The starting design is a 93-residue minibinder, a small protein of helices and strands, docked against lactoylglutathione lyase from Eubacteriales. Enzymes of this family help cells dispose of toxic methylglyoxal. The sequence shown may be a single domain of the whole protein. All the structures here are modelled, and each effect reported for a swap rests on a computer's estimate of the interface, not on a measurement.

Target, lactoylglutathione lyase: MKFCWCTLTVNKFEESISFYQDIIGLPIVRRLEPQAGVKIVFLGDGETNIELIYNETVKEVNIGQNISLGFEVESVSDKILFLERKGVEVESGPYRPNPHVKFINIMDPNGLKIQLIEKFTGSAGEDMREAF
Starting design: GKSVTLNPQGDAPFLKPVLLAYLKKNAGVDSFEEWIAKDPIYGSETWFSKEELRRLVEPYYKNRDKNDPDYLAAIKFLNEVDAEWIKIDFEPQ

Modelled complex:
């Protein structure tokens, strides 16, 4: 079983594409117009994609408040500076729930919470020995 | 590795000025209560390495009074603690 994509039905289609492409850094890998008034874009070059769906007949979307998507970054500190230059607000954080994870939250254009996560993966045996 | 838990509203008041400044800079909050309210799951506590915590303390006092009792207590703690990891518990006591 593979987790192949997450589907977001959005009204702000072009703004959402720009966010996932320019802020998150996901390339567009597929476009579809299955019928008049429906647009689909897949973003991401990894195992799992973001699927954005626009349907002009859908008047309201509500993505909800109790889901978030996580993306790994090399440095939360560098990403904060990048976001400031792009005018994207850090919604909350930085949080460090354990020694191995640090993250911040931002919002996509649709109000979906996005976690930007830095992982600290040292050589566990070597790091443990030096830790005493 | 070894860890210790400290609470700036309880057993580690000497860290309070530095931790409030850290939260103001990084999250725009003015109190521990405001910080926790932003995310009660992840805001109640956070981890620092000893070195990361030193990198908060020393720059905060660079242009301040180095005879400040909070500074002296923080440096003494960091020099003497036999732990690599410091967990900060932000909850009120």
């Amino acid at each position: 079983m593979k987790f192949c994509w997450c589907t977001l039905t959005v009204n702000k289609f072009e703004e959402s594409i720009s966010f996932y492409q320019d802020i998150i850094g996901l390339p567009i890998v597929r476009r579809l117009e299955p019928q008049a008034g429906v647009k689909i874009v897949f973003l991401g070059d990894g195992e799992t994609n973001i699927e954005l769906i626009y349907n002009e007949t859908v008047k309201e979307v509500n993505i909800g408040q109790n889901i978030s998507l996580g993306f790994e970054v090399e440095s939360v500190s560098d990403k904060i500076l990048f976001l400031e230059r792009k005018g994207v607000e850090v919604e909350s954080g930085p949080y460090r729930p354990n020694p191995h994870v640090k993250f911040i939250n931002i919002m996509d254009p649709n109000g979906l919470k996005i976690q930007l996560i830095e992982k600290f993966t040292g050589s566990a045996g070597e790091d443990m020995r030096e830790a005493f | 590795g070894k860890s210790v838990t400290l609470n700036p509203q309880g057993d580690a008041p000497f860290l309070k000025p530095v931790l409030l400044a850290y939260l103001k800079k990084n999250a725009g909050v003015d109190s521990f209560e405001e910080w926790i309210a932003k995310d009660p799951i992840y805001g109640s506590e956070t981890w620092f390495s000893k070195e990361e915590l030193r990198r908060l303390v020393e720059p905060y006092y660079k242009n301040r009074d180095k005879n400040d009792p909070d500074y002296l207590a923080a440096i003494k703690f960091l020099n003497e603690v036999d732990a690599e990891w410091i967990k900060i518990d932000f909850e009120p006591q």

How does the binder sit? Its centre lies over the target loop from Glu91 to Pro99. Binder Trp35, on helix 2, packs on target Gly93 and Tyr95. In the loop that follows, binder Asp39 packs on Tyr95, and binder Tyr42 reaches Tyr95, Pro97 and Phe103. Binder Trp47, on strand 2, covers the target's Arg96 to Pro99 and pairs with Arg96 backbone to backbone, while binder Trp85 packs on Arg96 and Pro99. At the edges, binder Asn26 touches target Pro94, and binder Glu52 forms a salt bridge with target Arg96.

Begin on strand 2, beside Trp47. Binder Thr46 is small, and its side chain hydrogen-bonds to the backbone of target Arg96. What does the swap of threonine 46 to tyrosine do?

Prediction: this design is a better predicted binder, and it becomes the working design. The pose shifts, and Tyr46 packs on target Tyr95 and Arg96 in place of the old hydrogen bond. The likely reason is size: a broad aromatic ring covers more of these two residues than threonine can.

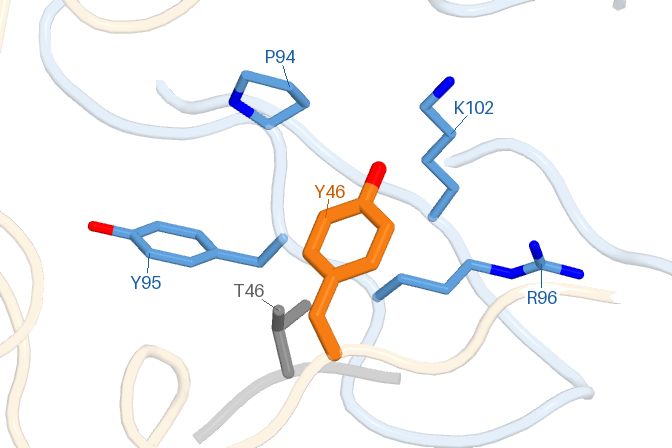
Threonine 46 to tyrosine, with the old side chain in gray, the new one in orange and target residues Pro94, Tyr95, Arg96 and Lys102 in blue. Throughout, dashed lines are the polar contacts of just the one model drawn; the text follows the consensus of the predictions, so the two can differ.

Now take two swaps at once: tryptophan 35 to tyrosine, and tyrosine 46 back to threonine. Binder Trp35 packs on target Gly93 and Tyr95, and Tyr46 on Tyr95 and Arg96. Does the pair help?

Prediction: computed binding goes down, so the working design keeps Trp35 and Tyr46. The new Tyr35 hydrogen-bonds to the backbone of target Pro94 and still packs on Tyr95, but Thr46 only grazes Arg96. The lost ring at 46 may be the cost, though this design alone cannot separate the swaps.

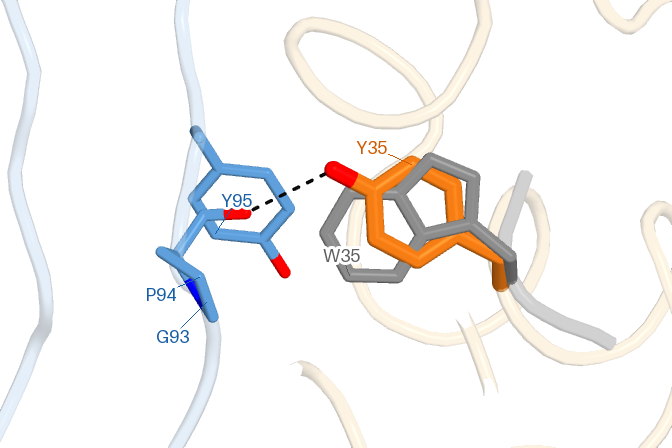
Tryptophan 35 to tyrosine, near target residues Gly93, Pro94 and Tyr95.

What of the loop after helix 2? Here asparagine replaces aspartate 39, which packs on target Tyr95, and leucine replaces tyrosine 42, which packs on target Tyr95, Pro97 and Phe103.

Prediction: a poorer predicted binder, and the working design stands. Asn39 keeps its packing on Tyr95 and adds a hydrogen bond to it, while Leu42 keeps Tyr95 and Phe103 but loses Pro97. Leucine, smaller and without an aromatic ring, perhaps fills this spot less well, but the two swaps arrive together and the blame stays open.

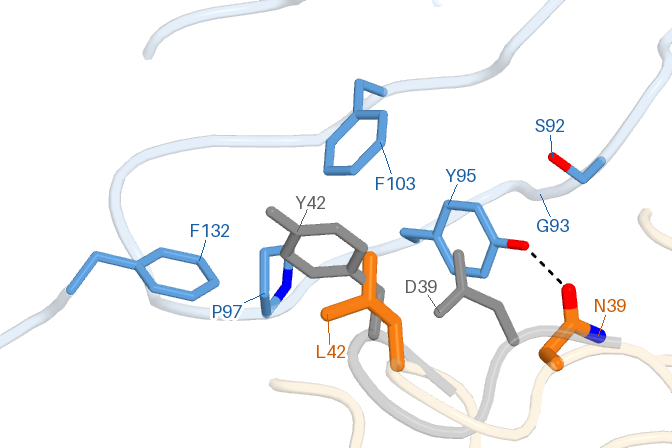
Aspartate 39 to asparagine and tyrosine 42 to leucine, near target residues Tyr95, Pro97 and Phe103.

Move to helix 3. Binder Glu52 holds a salt bridge with target Arg96, and binder Pro59 has no lasting contact. What follows from swapping glutamate 52 to phenylalanine and proline 59 to arginine?

Prediction: computed binding goes up, and both swaps enter the working design. Phe52 packs on target Glu126 and Met128, and Arg59 on Met128 and Phe132. On helix 1, binder Tyr22 now packs on and hydrogen-bonds to target Glu130, whose backbone also receives a hydrogen bond from binder Asn26. Added contact with the nonpolar Met128 and Phe132 probably outweighs the lost salt bridge, but how the gain divides between the swaps is unknown.

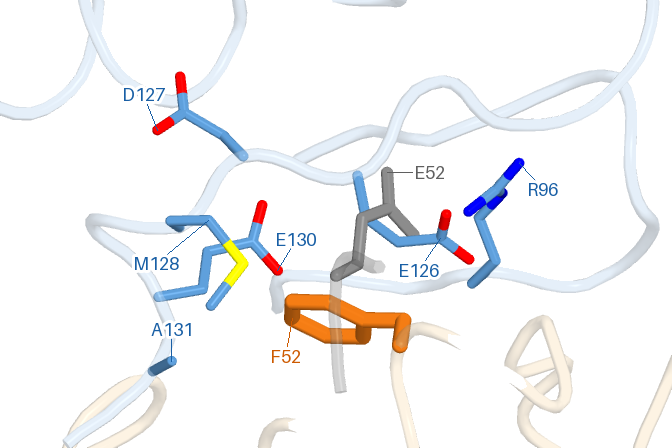
Glutamate 52 to phenylalanine, near target residues Arg96, Glu126 and Met128.

Binder Glu45, on strand 2, merely brushes target Arg96. Would an aromatic ring do more there, through the swap of glutamate 45 to tyrosine?

Prediction: computed binding stays about level, and the working design does not change. Tyr45 does pack on target Pro97, yet that contact brings no clear benefit, and the contacts do not show why.

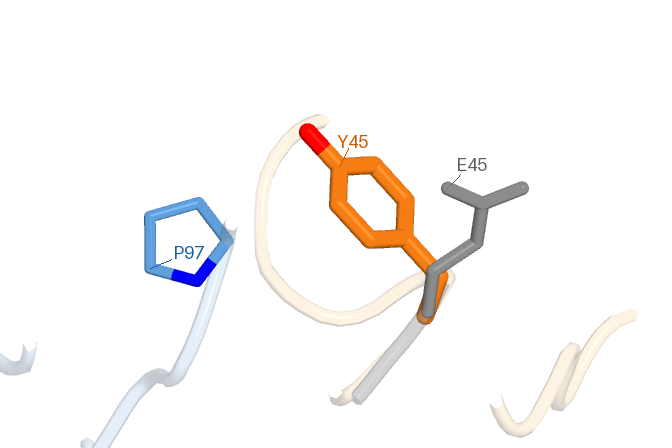
Glutamate 45 to tyrosine, near target residue Pro97.

Next, two swaps far apart: lysine 25 to arginine, on helix 1, and tyrosine 42 to leucine. Binder Lys25 packs on target Glu130 and Ala131, and Tyr42 on Tyr95, Pro97 and Phe103. How does this design compare?

Prediction: it is a poorer predicted binder, and neither swap is kept. Arg25 hydrogen-bonds to the backbone of target Arg129 and Ala131 and packs on Ala131 and Phe132, though it no longer packs on Glu130. Leu42 again gives up Pro97. The missing ring at 42 is a reasonable suspect, but arginine 25 has not been tested apart from it.

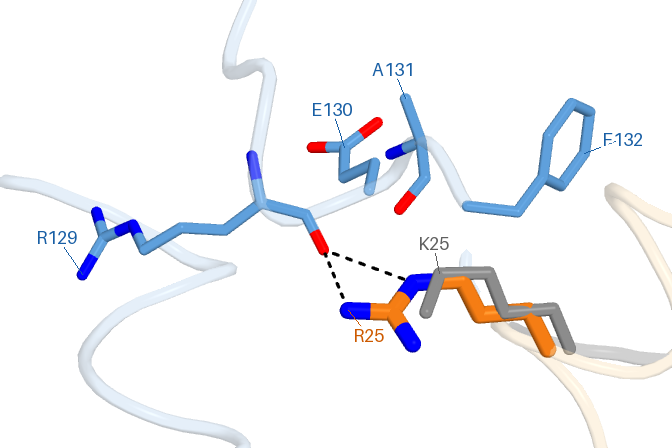
Lysine 25 to arginine, near target residues Arg129, Glu130, Ala131 and Phe132.

Suppose the same two positions change differently: lysine 25 to alanine, and tyrosine 42 to glutamate. The old side chains touch Glu130 and Ala131 at one end of the target site, and Tyr95, Pro97 and Phe103 at the other. What happens?

Prediction: computed binding goes down sharply, and the working design remains as it was. The model no longer places this binder with any confidence, so there are no new contacts to read. A charged acid probably fits badly among Tyr95, Pro97 and Phe103, but the loss of Lys25 could contribute too.

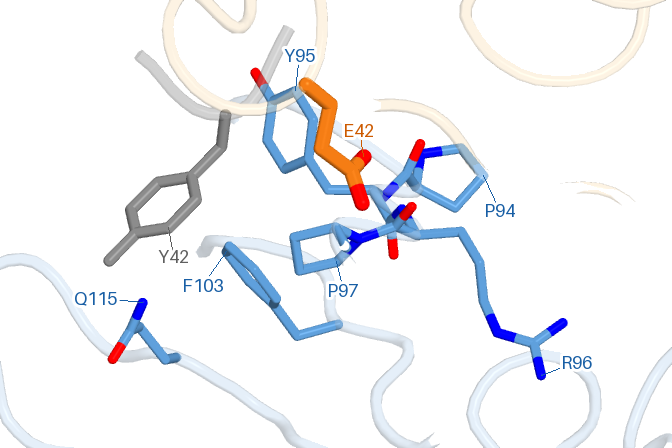
Tyrosine 42 to glutamate, laid onto the earlier design's pose, near target residues Tyr95, Pro97 and Phe103.

Can the two be separated? This design makes only one swap, tyrosine 42 to glutamate, and leaves Lys25 alone. Tyr42 still packs on target Tyr95, Pro97 and Phe103 beforehand.

Prediction: again a much poorer predicted binder, again without a trustworthy pose, and the working design holds. Glutamate 42 is therefore enough to bring a large loss by itself. The likely reason is that a negative charge replaces an aromatic ring in largely nonpolar surroundings. What alanine 25 would do alone remains unknown.

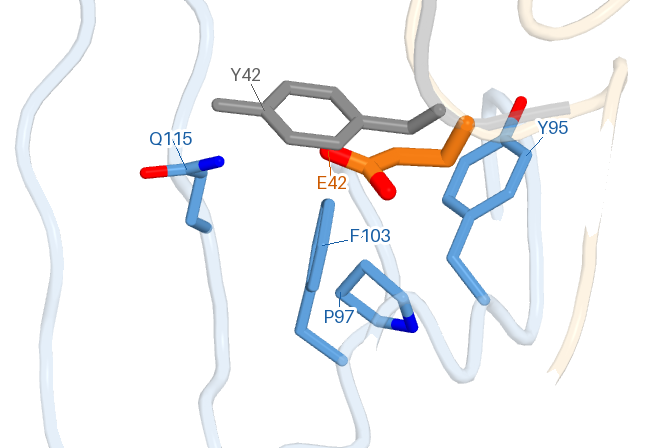
Tyrosine 42 to glutamate as a single swap, laid onto the earlier design's pose, near target residues Tyr95, Pro97 and Phe103.

Return to helix 2, this time with tryptophan 35 to tyrosine as the only swap. Binder Trp35 packs on target Gly93 and Tyr95. Is the smaller aromatic residue an improvement?

Prediction: yes, a better predicted binder, and Tyr35 joins the working design. It gives up Gly93, keeps its packing on Tyr95 and hydrogen-bonds to the backbone of target Pro94. Tyrosine plausibly suits the spot because it pairs an aromatic ring with a polar hydroxyl. The earlier loss, when this swap came with threonine 46, now looks more like the work of position 46, although the rest of the binder differed then.

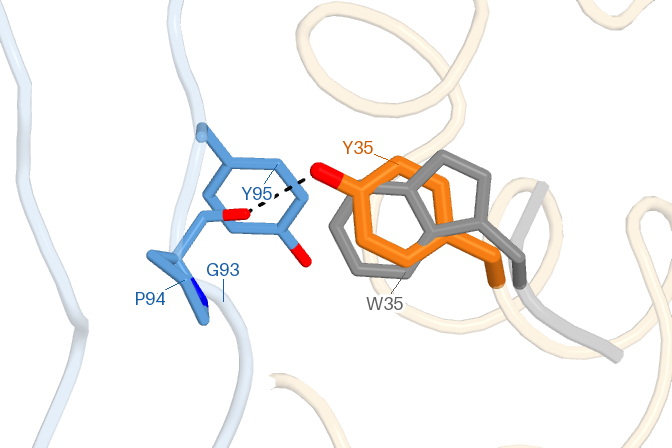
Tryptophan 35 to tyrosine as a single swap, near target residues Gly93, Pro94 and Tyr95.

Further along helix 3, binder Leu56 packs on target Ala131 and Phe132, and binder Tyr60 on Phe132. What if leucine 56 becomes phenylalanine and tyrosine 60 becomes arginine?

Prediction: computed binding goes down, and the working design is unchanged. Phe56 keeps only Ala131, and Arg60 finds no lasting contact. Binder Lys25 gains a hydrogen bond to the backbone of Phe132, but Ala21 loses Phe132, Tyr22 its packing on Glu130, and Arg59 Met128. Weaker cover over the nonpolar Phe132 is a likely cause, shared between the swaps in unknown parts.

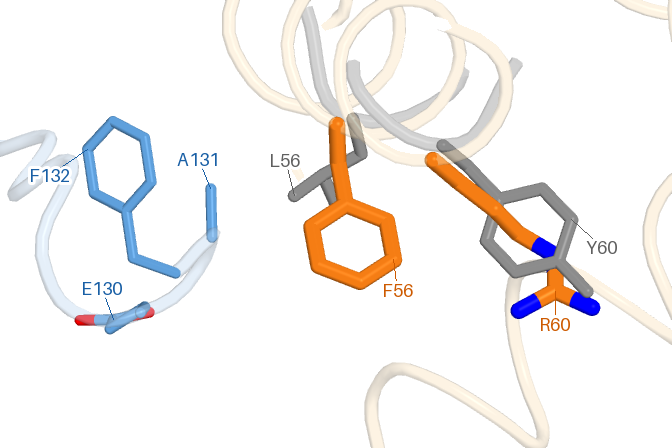
Leucine 56 to phenylalanine and tyrosine 60 to arginine, near target residues Glu130, Ala131 and Phe132.

Does charge matter away from the interface? Binder Glu91, in a loop near the end of the chain, has no lasting contact with the target. The swap is glutamate 91 to lysine.

Prediction: computed binding barely moves, and the working design keeps its glutamate. Lys91 touches nothing on the target either, which probably explains why reversing the charge matters so little.

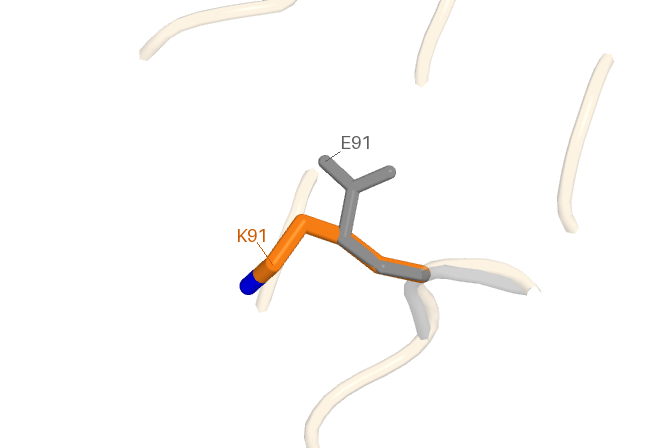
Glutamate 91 to lysine, with no target residue close enough to be drawn.

Glutamate 45 to tyrosine can now be asked again, since the working design has Tyr35. Binder Glu45 lightly touches target Arg96 and Pro97. Does the new setting change the answer?

Prediction: no real difference, and Glu45 stays. Tyr45 packs on Pro97, as before. Perhaps this edge position simply adds little, whichever of the two residues fills it.

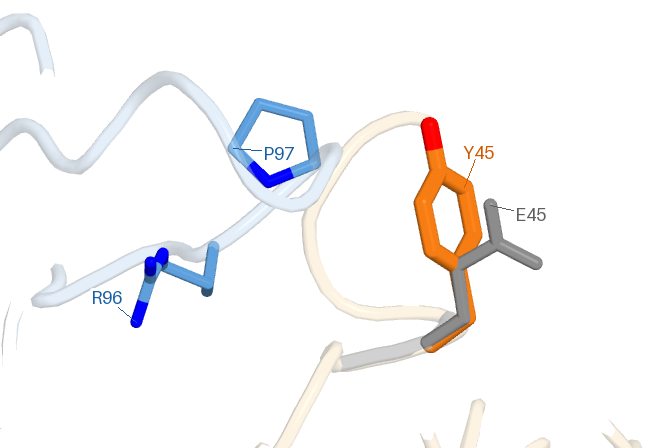
Glutamate 45 to tyrosine in the newer setting, near target residues Arg96 and Pro97.

Consider tyrosine 22 to asparagine together with tyrosine 35 to tryptophan. Binder Tyr22 packs on and hydrogen-bonds to target Glu130, and Tyr35 packs on Tyr95 and hydrogen-bonds to the backbone of Pro94. What does the pair do?

Prediction: a much poorer predicted binder, so both tyrosines stay in the working design. Asn22 packs on target Phe132, and Trp35 returns to Gly93 and Tyr95. Binder Leu19, Leu23 and Tyr46 gain contact with Phe132, but Ala21 loses it, and Lys25 loses Glu130 and Ala131. Losing both tyrosines' hydrogen bonds may explain part of the drop, though neither swap is isolated.

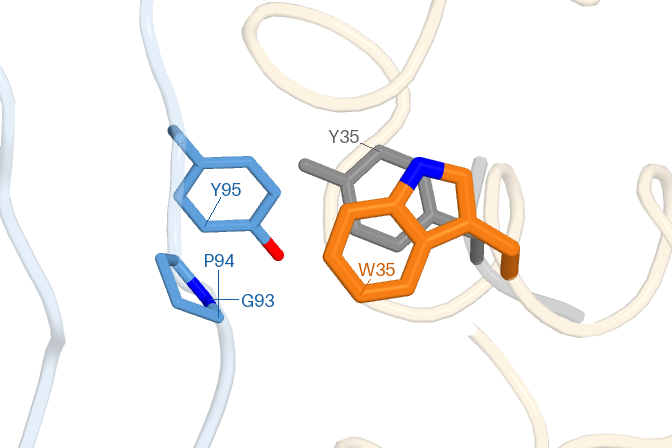
Tyrosine 35 to tryptophan, near target residues Gly93, Pro94 and Tyr95.

Is it the ring at position 46 that counts, or would a polar chain serve? Binder Tyr46 packs on target Tyr95 and Arg96, and the swap is tyrosine 46 to glutamine.

Prediction: computed binding goes down by a wide margin, and Tyr46 remains. Gln46 still packs on Arg96 but loses Tyr95. Elsewhere, binder Trp47 and Trp85 lose their packing on Arg96, and Tyr22 its packing on Glu130. The likely reason is that glutamine has no aromatic ring to lay against Tyr95.

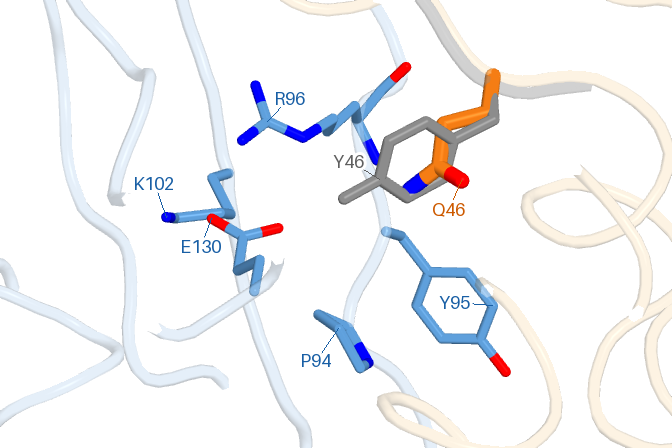
Tyrosine 46 to glutamine, near target residues Tyr95 and Arg96.

Binder Ala73, on helix 4, has no lasting contact with the target. Could a longer, charged side chain find one, through alanine 73 to lysine?

Prediction: computed binding is essentially unaltered, and the working design keeps alanine. Lys73 makes no lasting contact either, so the position probably lies too far out to matter much.

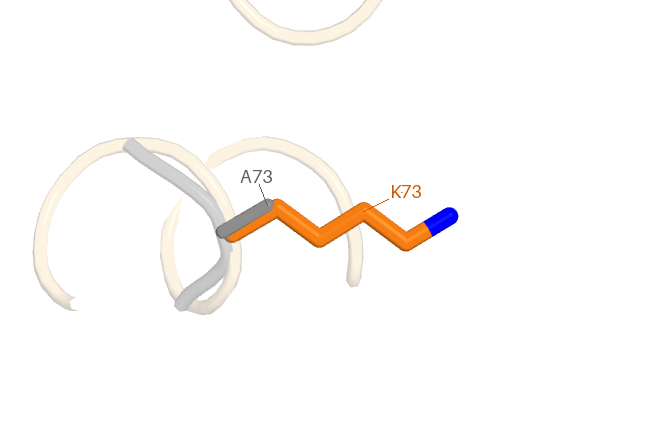
Alanine 73 to lysine, with no target residue close enough to be drawn.

Finally, tyrosine 42 to leucine is paired with glutamate 51 to lysine. Binder Tyr42 packs on target Tyr95, Pro97 and Phe103, while Glu51 just skims target Glu126. Where does this lead?

Prediction: to a much poorer predicted binder, and the working design stays put. Leu42 holds only Phe103, Lys51 has no lasting contact, and binder Trp85 loses target Ala124. The loss of tyrosine's ring is the likelier cause, but leucine 42 has never been tried alone.

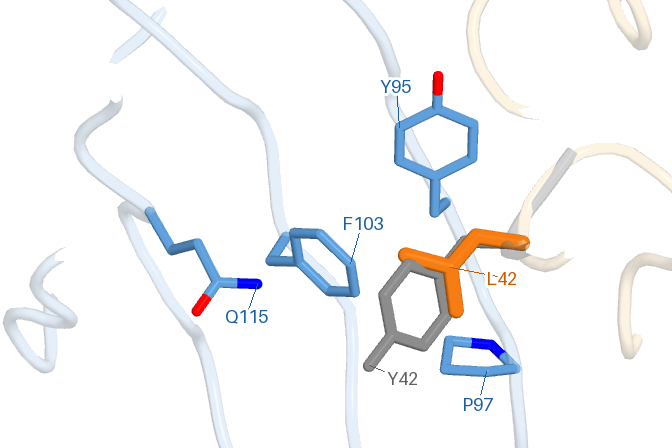
Tyrosine 42 to leucine, near target residues Tyr95, Pro97 and Phe103.

The best design overall is therefore the working design with tyrosine 35, tyrosine 46, phenylalanine 52 and arginine 59. It is a far better predicted binder than the starting design.

Final design: GKSVTLNPQGDAPFLKPVLLAYLKKNAGVDSFEEYIAKDPIYGSEYWFSKEFLRRLVERYYKNRDKNDPDYLAAIKFLNEVDAEWIKIDFEPQ

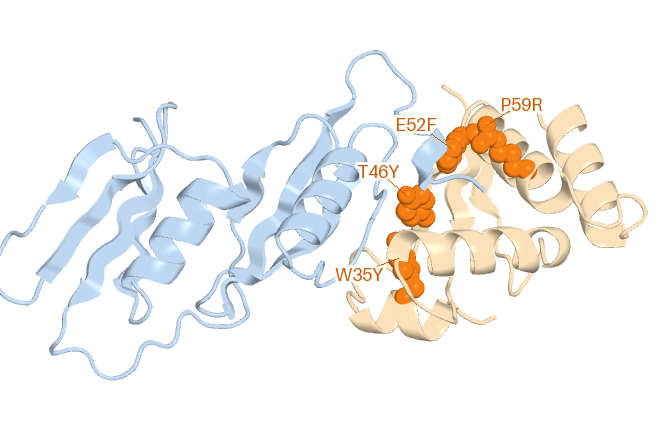
The whole final complex, with the target in pale blue, the binder in pale orange and the side chains that differ from the start as orange spheres.

What does this target want from a binder? Around target Tyr95, the predictions favor tyrosine at binder positions 35, 42 and 46. At 35 it beats tryptophan when tested alone. At 46 it beats threonine and glutamine, each in a single swap. At 42, glutamate is strongly disfavored, and leucine appears only in poorer designs, always with a partner.

Toward target Met128 and Phe132, the predictions favor phenylalanine 52 and arginine 59 as a pair, with leucine 56 and tyrosine 60 kept beside them. On helix 1, tyrosine 22 and lysine 25 sit well against target Glu130, though their changes were never isolated. Binder Trp47 and Trp85 cover Arg96 and Pro99 throughout the final model, but no swap tests them.

What is best avoided is an acid at 42 or the loss of the ring at 46. Positions 45, 73 and 91 offer little to gain from the swaps tried, so effort is better spent on the aromatic centre and the Met128 to Phe132 edge.